Designing a minibinder against phage DNA endonuclease V

An arginine in a surface loop is the landmark of this site on DNA endonuclease V from Synechococcus phage S-CAM3. Around it lie strands and helices bearing aromatic, aliphatic and acidic side chains.

Target sequence: MQIIDNFMPQDWHRQLCENVIDNPYFPWFDNKVLLAETAVEKRHNQHFCHLLYKEREVQSQNFPFFVPLFEKLNVDMIYRSQLNLTTCTSEIREFGYHIDNPLENDYMKYCKTAVYYINTCDGYTGFKDGRKVESVANRLCIFSSDLMHTSTTTTSERSRYVININYFGGELAQR

Starting binder, a helical protein of 63 residues: MTLDEKFAEALKEFLSENGELTYENALELTEYMFEKFVENGDVDPEEFFEVARGYFRRYLRIR

Modelled complex:
Amino acid sequence: MQIIDNFMPQDWHRQLCENVIDNPYFPWFDNKVLLAETAVEKRHNQHFCHLLYKEREVQSQNFPFFVPLFEKLNVDMIYRSQLNLTTCTSEIREFGYHIDNPLENDYMKYCKTAVYYINTCDGYTGFKDGRKVESVANRLCIFSSDLMHTSTTTTSERSRYVININYFGGELAQR
Amino acid sequence: MTLDEKFAEALKEFLSENGELTYENALELTEYMFEKFVENGDVDPEEFFEVARGYFRRYLRIR
Repeated sequence: MQIIDNFMPQDWHRQLCENVIDNPYFPWFDNKVLLAETAVEKRHNQHFCHLLYKEREVQSQNFPFFVPLFEKLNVDMIYRSQLNLTTCTSEIREFGYHIDNPLENDYMKYCKTAVYYINTCDGYTGFKDGRKVESVANRLCIFSSDLMHTSTTTTSERSRYVININYFGGELAQR
Repeated sequence: MTLDEKFAEALKEFLSENGELTYENALELTEYMFEKFVENGDVDPEEFFEVARGYFRRYLRIR
């Protein structure tokens, strides 16, 4: 697992926030998180997404803006990428441990998952061993796609914004 | 035929149909080649991507 702060140029990150967070016309789509175990968790497991890439197709006219991020990640092939928005809740809620893509294909063991944190908040990416990667603006976290992880809501901001990238690519410094 | 020669042929055919290599078209070509040679277990993914990067250098400079 690699964690890199200040991953993108500050100007790129500022433009990202202006285009996505500060733009009331940026399109978000309702997406259910299906890993809740209780009825209460199911009612609180709503998040929104904006698909960038899925099933070998570009899904958004905004895709070109994200190309510099993919280039810096040394992406060779994108399996799936989307922005995620989770809303504020009265207490931190974890959506549940999962892997993003099924491991039914042998080549998926080479897939990487990157999470790019758009804004700073008290939400995190949690792992089964108790590690938590806090949401810090312009932070990148890279891990193997076979690692179970969970995302969270936030209590400190109106919303938590991340970019999720499942991809095949070259190594960054310090694996 | 080597993997490098297969890429050269696929790139030539792709450009004749599409005109120019963009980031999106480069992804499409890579996915096509990956499906044909890696998904069935014939080529190791890391070896495949080393070859593919050679063809992407031109596209990255065009931007």

Nothing here was measured: every structure and outcome is a model's prediction. Each variant is built on the best design so far, the incumbent, and compared with it. Substitutions are always in the binder, and target residues are marked as such.

1. Phe34, in the binder's second helix, rests against target Met77 and Tyr107, while Pro45, in the third, meets target Tyr107 and Tyr110. What does Phe34→Leu/Pro45→Ala do? Result: The variant scores below the starting design, which stays. The model cannot place it reliably. Both substitutions remove a ring beside target Tyr107, so lost packing is a plausible cause.

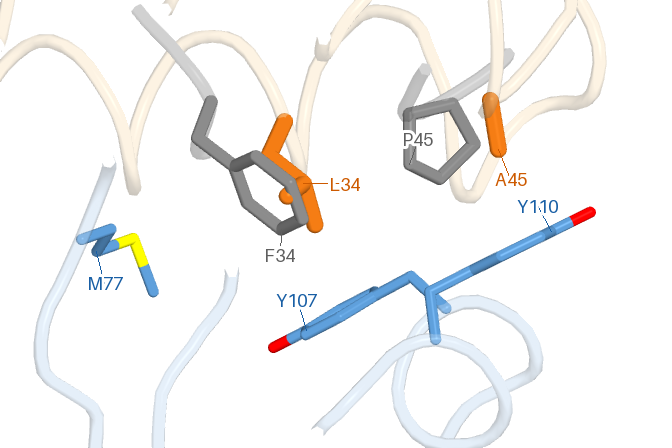
Phe34→Leu/Pro45→Ala beside target Met77, Tyr107 and Tyr110, with old side chains gray, new ones orange and target residues blue. Throughout, dashed lines are the polar contacts of just the one model drawn; the text goes by what most predictions agree on, which may be fewer bonds.

2. In the second helix, Leu27 touches target Tyr53 and Ile78, and Glu31 hydrogen-bonds to target Tyr53 while lying against target Arg56 and Met77. How does Leu27→Phe/Glu31→Lys fare? Result: It is predicted to bind worse and is dropped. No dependable placement emerges. Lysine may repel the target's arginine, or phenylalanine may crowd its neighbours.

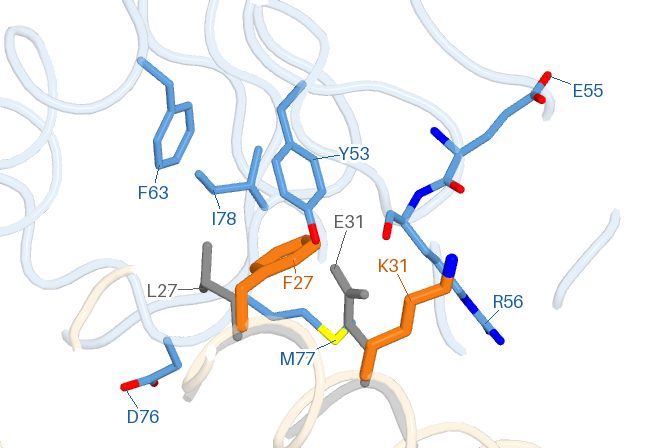
Leu27→Phe/Glu31→Lys, laid onto the earlier pose, near target Tyr53, Arg56, Met77 and Ile78.

3. Glu28, in the second helix, has no lasting target contact, and Leu60, in the tail, only grazes target Glu71. What follows from Glu28→Ile/Leu60→Lys? Result: The pair is predicted to boost binding greatly and becomes the incumbent. Ile28 leans on target Arg56, and Lys60 hydrogen-bonds to the backbone of target Asp76. Binder Glu31 also bonds to the backbone of target Arg56 and binder Arg61 reaches target Glu71, though binder Glu39 loses its salt bridge to that arginine. Both substitutions give underused positions a partner, and either could explain the gain.

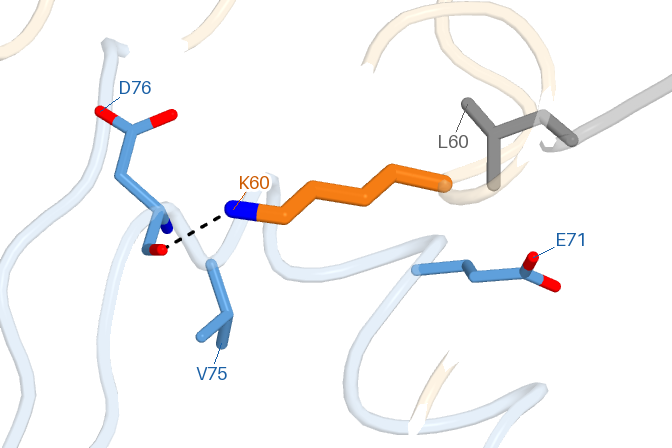
Leu60→Lys near target Glu71, Val75 and Asp76.

4. Loop residues Glu39 and Asp44 respectively touch target Tyr107 and brush target Tyr110; Phe49, in the third helix, covers target Asp76, Met77 and Phe168. Where does Glu39→Asp/Asp44→Glu/Phe49→Leu lead? Result: The variant is less likely to bind, by the model, and is set aside. Asp39 adds a hydrogen bond to target Tyr107, but Glu44 finds no steady partner and Leu49 reaches only target Phe168. Leucine probably cannot span the surface the ring covered.

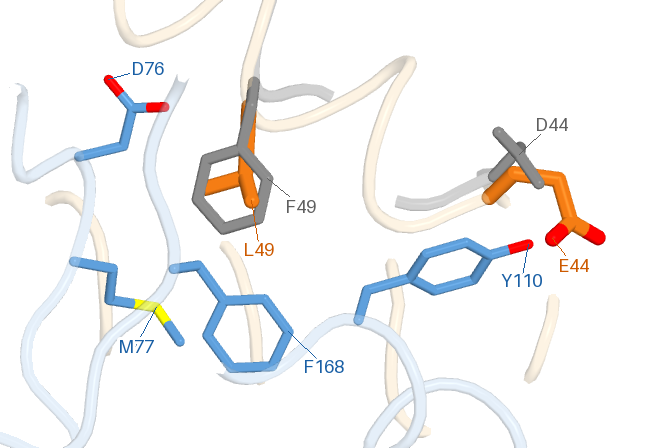
Phe49→Leu/Asp44→Glu beside target Asp76, Met77, Tyr110 and Phe168.

5. Glu24, in the second helix, lies against target Val58 and Phe63, with Asp44 and Phe49 placed as before. What about Glu24→Leu/Asp44→Phe/Phe49→Val? Result: It scores far below the incumbent and is discarded. Its position on the target is unresolved. Valine is smaller still than leucine at position 49, which may matter, though the other substitutions could contribute.

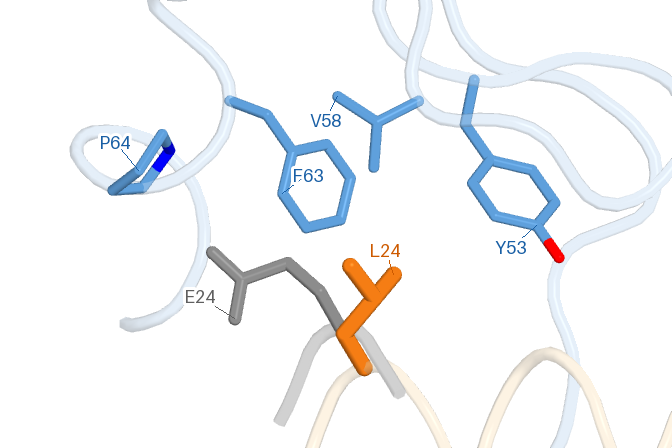
Glu24→Leu near target Tyr53, Val58, Phe63 and Pro64.

6. Binder Arg53, in the third helix, forms a salt bridge with target Asp76; Glu24 meets target Val58 and Phe63, and Phe34 meets target Met77 and Tyr107. How does Glu24→Asn/Phe34→Leu/Arg53→Gln compare? Result: Predicted binding is sharply diminished, so the incumbent stays. The model settles on no arrangement. Neutral glutamine cannot keep the salt bridge, and giving up an aromatic ring as well may compound the loss.

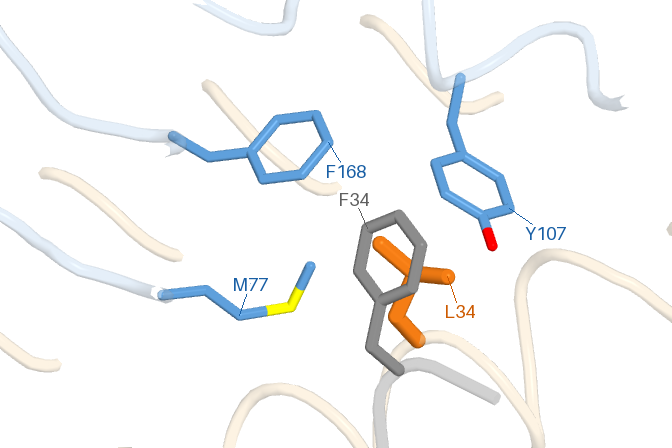
Phe34→Leu beside target Met77, Tyr107 and Phe168.

7. Leu27 now contacts target Phe63 and Ile78, near Glu24, while Phe49 still covers target Asp76, Met77 and Phe168. What happens with Glu24→Tyr/Leu27→Phe/Phe49→Ser? Result: This variant is predicted to bind much worse and is not kept. It has no trustworthy docked structure. Small, polar serine would likely leave a gap against the target, and extra bulk at position 27 may fit poorly.

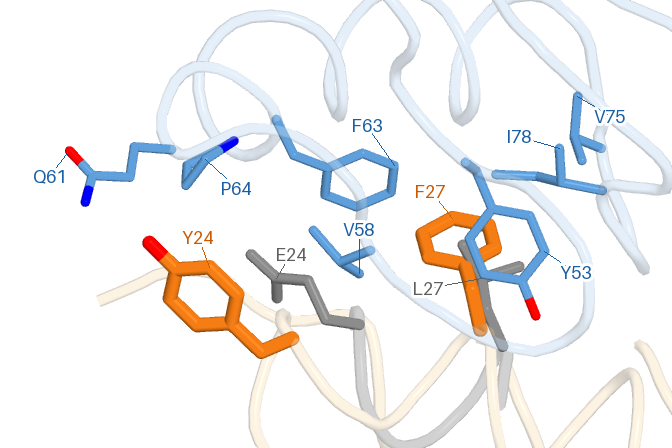
Leu27→Phe/Glu24→Tyr near target Tyr53, Val58, Phe63 and Ile78.

8. Lys6, in the first helix, makes no regular target contact; in the second, Ile28 touches target Arg56 and Thr30 touches target Met77. What is the effect of Lys6→Leu/Ile28→Glu/Thr30→Ala? Result: By the model, binding becomes far less likely, and the variant is dropped. Its placement is uncertain. Position 28 reverts to a residue that had no partner, and alanine offers the methionine less surface, so both could weaken packing.

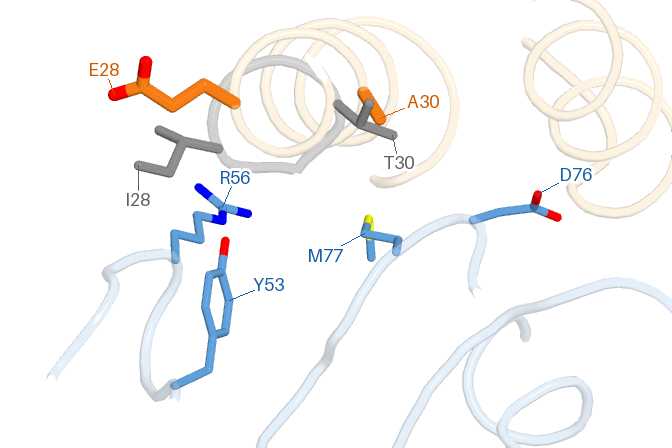
Thr30→Ala/Ile28→Glu near target Tyr53, Arg56, Asp76 and Met77.

9. Glu24 sits by target Val58 and Phe63, Pro45 sits by target Tyr107 and Tyr110, and Lys60 bonds to the backbone of target Asp76. How does Glu24→Arg/Pro45→Ala/Lys60→Ile turn out? Result: The incumbent scores far above it and remains. No convincing complex is found. Isoleucine's side chain cannot donate a hydrogen bond, and alanine lacks proline's ring; either may contribute.

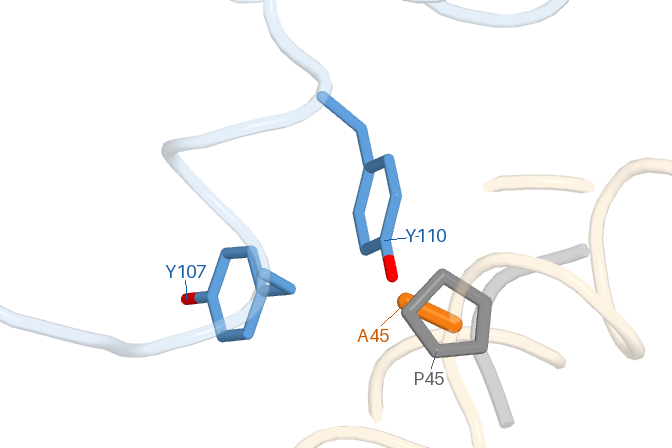
Pro45→Ala beside target Tyr107 and Tyr110.

10. Ile28 touches target Arg56, Glu39 touches target Tyr107, and Glu46, in the third helix, touches target Tyr110. What comes of Ile28→Gln/Glu39→Gln/Glu46→Gln? Result: The set is predicted to diminish binding and is left behind. Gln28 hydrogen-bonds to the backbone of target Arg56, Gln39 bonds to target Tyr107, and Gln46 stays against target Tyr110, while binder Arg61 leaves target Glu71. The contacts give no clear explanation, but added hydrogen bonds evidently do not guarantee a gain.

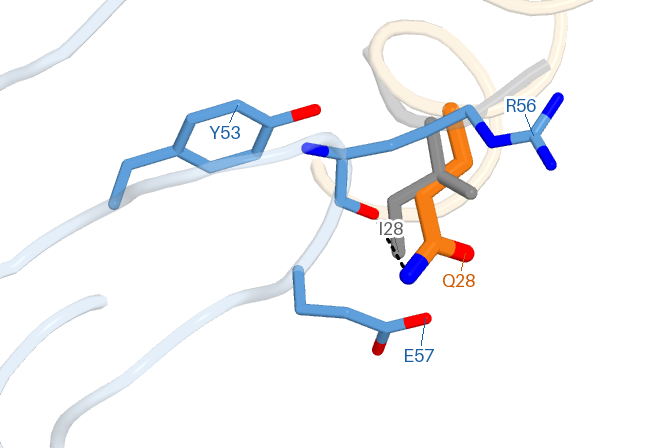
Ile28→Gln near target Tyr53, Arg56 and Glu57.

11. Glu31 bonds to target Tyr53 and the backbone of target Arg56, and also touches target Met77. In the third helix, Glu46 meets target Tyr110 and Gly54 has no steady partner. What does Glu31→Asp/Glu46→Lys/Gly54→Lys bring? Result: The variant is predicted to bind far better and takes over as incumbent. Asp31 keeps the bond to target Tyr53 and engages target Arg56 through a salt bridge and its own backbone. Lys46 stays on target Tyr110, and Lys54 remains unpaired. Binder Tyr23 gains hydrogen bonds to the backbone of target Phe70 and Val75, and binder Glu24 trades target Val58 for Val67. The shorter acid may seat the second helix better, and replacing glycine may steady the third, but neither is tested alone.

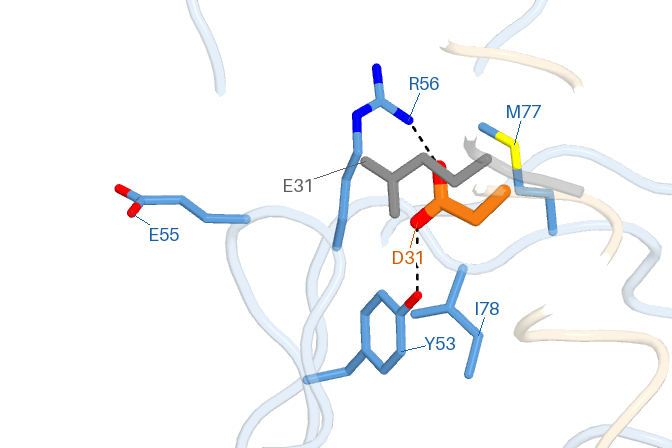
Glu31→Asp among target Tyr53, Arg56, Met77 and Ile78.

12. Leu27 now nestles against target Phe70 and Val75, and Phe34 remains on target Met77 and Tyr107. How does Leu27→Met/Phe34→Leu perform? Result: It scores far below the incumbent and is not carried forward. Leu34 keeps the same partners, but Met27 lies against target Tyr53, Met77 and Ile78 instead. Binder Tyr23 loses its hydrogen bonds to the target backbone, suggesting that the helix has slipped from its seat.

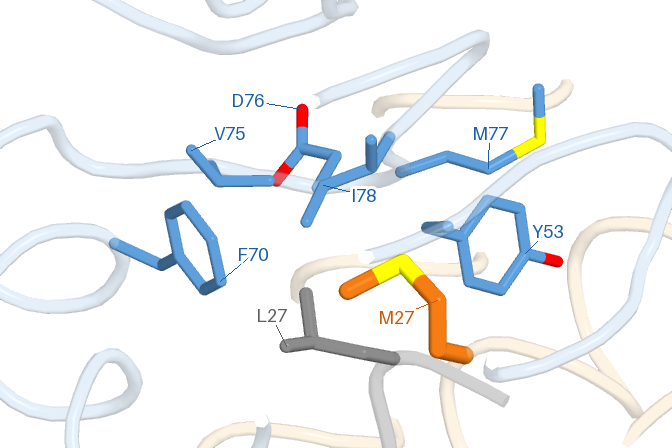
Leu27→Met near target Tyr53, Phe70, Val75, Met77 and Ile78.

13. Leu27 has those same nonpolar partners, while Arg61, in the tail, now has no consistent contact. What changes with Leu27→Lys/Arg61→Tyr? Result: The model finds this variant much less likely to bind, so the incumbent holds. The binder moves on the target: Lys27 bonds to target Tyr53 and the backbone of target Arg56, binder Tyr23 leaves target Val67 and Phe70, and Tyr61 finds no partner. A charged side chain probably seeks polar company away from leucine's oily patch.

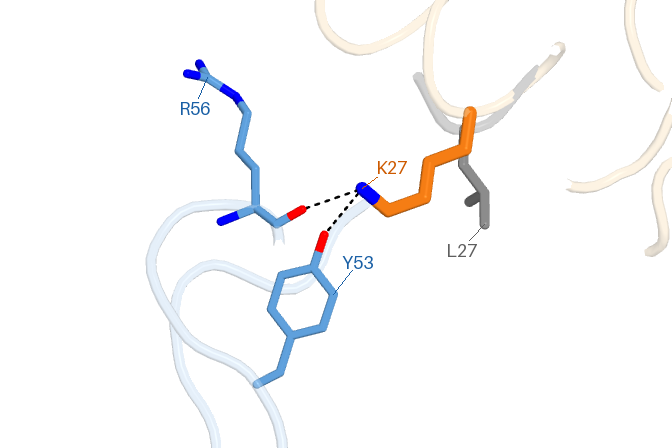
Leu27→Lys near target Tyr53 and Arg56, with the old binder laid onto the new pose.

14. Ala10, in the first helix, has no stable target contact; Glu24 touches target Phe63 and Val67, and Phe34 touches target Met77 and Tyr107. What about Ala10→Thr/Glu24→Tyr/Phe34→His? Result: Predicted binding is about unchanged, and the incumbent is retained. Thr10 stays out of contact, Tyr24 touches only target Phe63, and His34 keeps both of phenylalanine's partners. Histidine's flat ring seems an adequate stand-in, although the substitutions could offset one another.

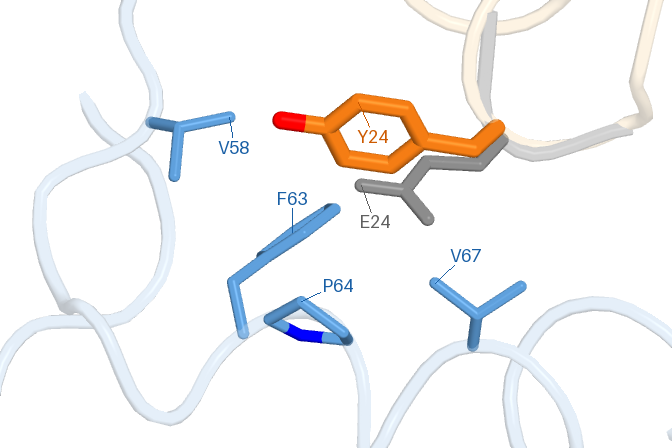
Glu24→Tyr near target Val58, Phe63, Pro64 and Val67.

15. Loop residue Leu21 has no lasting contact, and Glu35, in the second helix, pairs with target Arg56. Arg57, in the third, forms a salt bridge with target Asp76 and bonds to target Asn74 and the backbone of target Val75. Where does Leu21→Phe/Glu35→Arg/Arg57→Lys land? Result: It is predicted to diminish binding severely and is dropped. Phe21 and Lys57 have no steady partners, and Arg35 puts positive charge beside target Arg56. Repulsion is a likely cost, as is losing arginine's branched tip, which can bond in several directions.

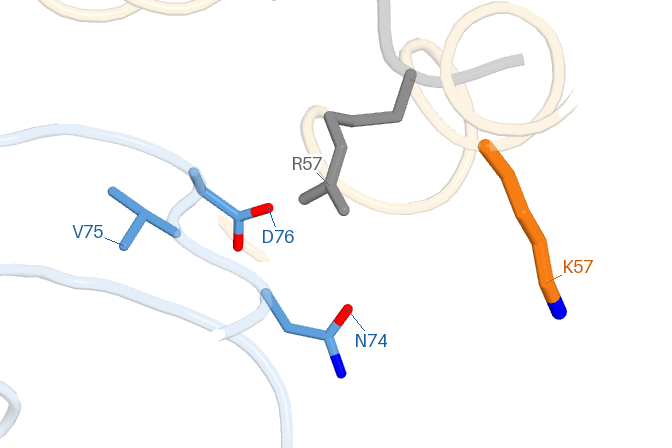
Arg57→Lys beside target Asn74, Val75 and Asp76.

16. Tyr23, in the second helix, lies against target Val67, Phe70 and Glu71 and bonds to the target backbone. Glu39 engages target Arg56 and Tyr107, and binder Arg53 pairs with target Asp76. What does Tyr23→Arg/Glu39→Gln/Arg53→Lys do? Result: The variant is predicted to bind far worse, leaving the incumbent in place. The model cannot dock it with certainty. Losing tyrosine's ring and hydroxyl could be costly, as could neutralizing the acid at position 39.

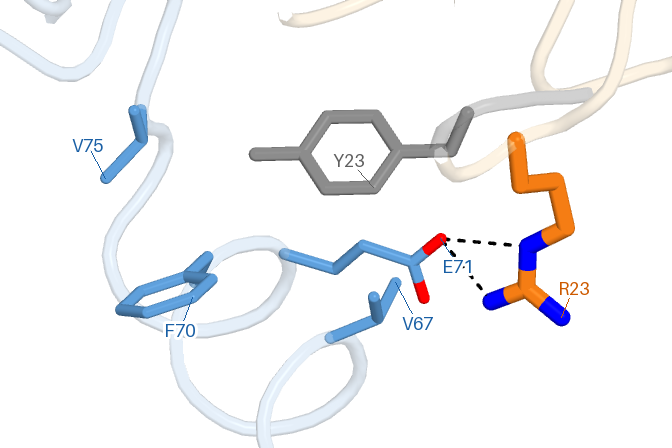
Tyr23→Arg near target Val67, Phe70, Glu71 and Val75.

The best design overall is variant 11, carrying Glu28→Ile/Glu31→Asp/Glu46→Lys/Gly54→Lys/Leu60→Lys. It scores far above the start, and its interface is modelled with confidence.

Final sequence: MTLDEKFAEALKEFLSENGELTYENALILTDYMFEKFVENGDVDPKEFFEVARKYFRRYKRIR

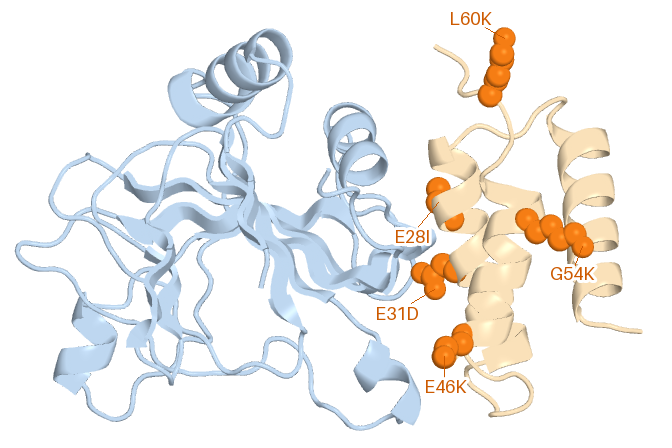
The whole final complex, with the target pale blue, the binder pale orange and side chains that differ from the start as orange spheres.

What does this target want? Because substitutions always came in groups, the lessons for single positions are inferences. The predictions favor acids around target Arg56, supplied by binder Asp31, Glu35 and Glu39, and arginines at binder positions 53 and 57 facing target Asp76.

They also favor closely fitted nonpolar surfaces: binder Tyr23 and Leu27 against target Phe70 and its neighbours, with the tyrosine bonding to the backbone; a flat ring at position 34 across target Met77 and Tyr107; Pro45 against target Tyr107 and Tyr110; and a full-sized Phe49 over target Met77 and Phe168. Binder Ile28 and Lys60 arrived with a large predicted gain, though neither is a main contact in the final complex.

The predictions argue against positive charge at binder positions 31 and 35, smaller side chains at 45 and 49, leucine at 34, replacing Tyr23 or Leu27, and treating lysine as interchangeable with arginine beside target Asp76.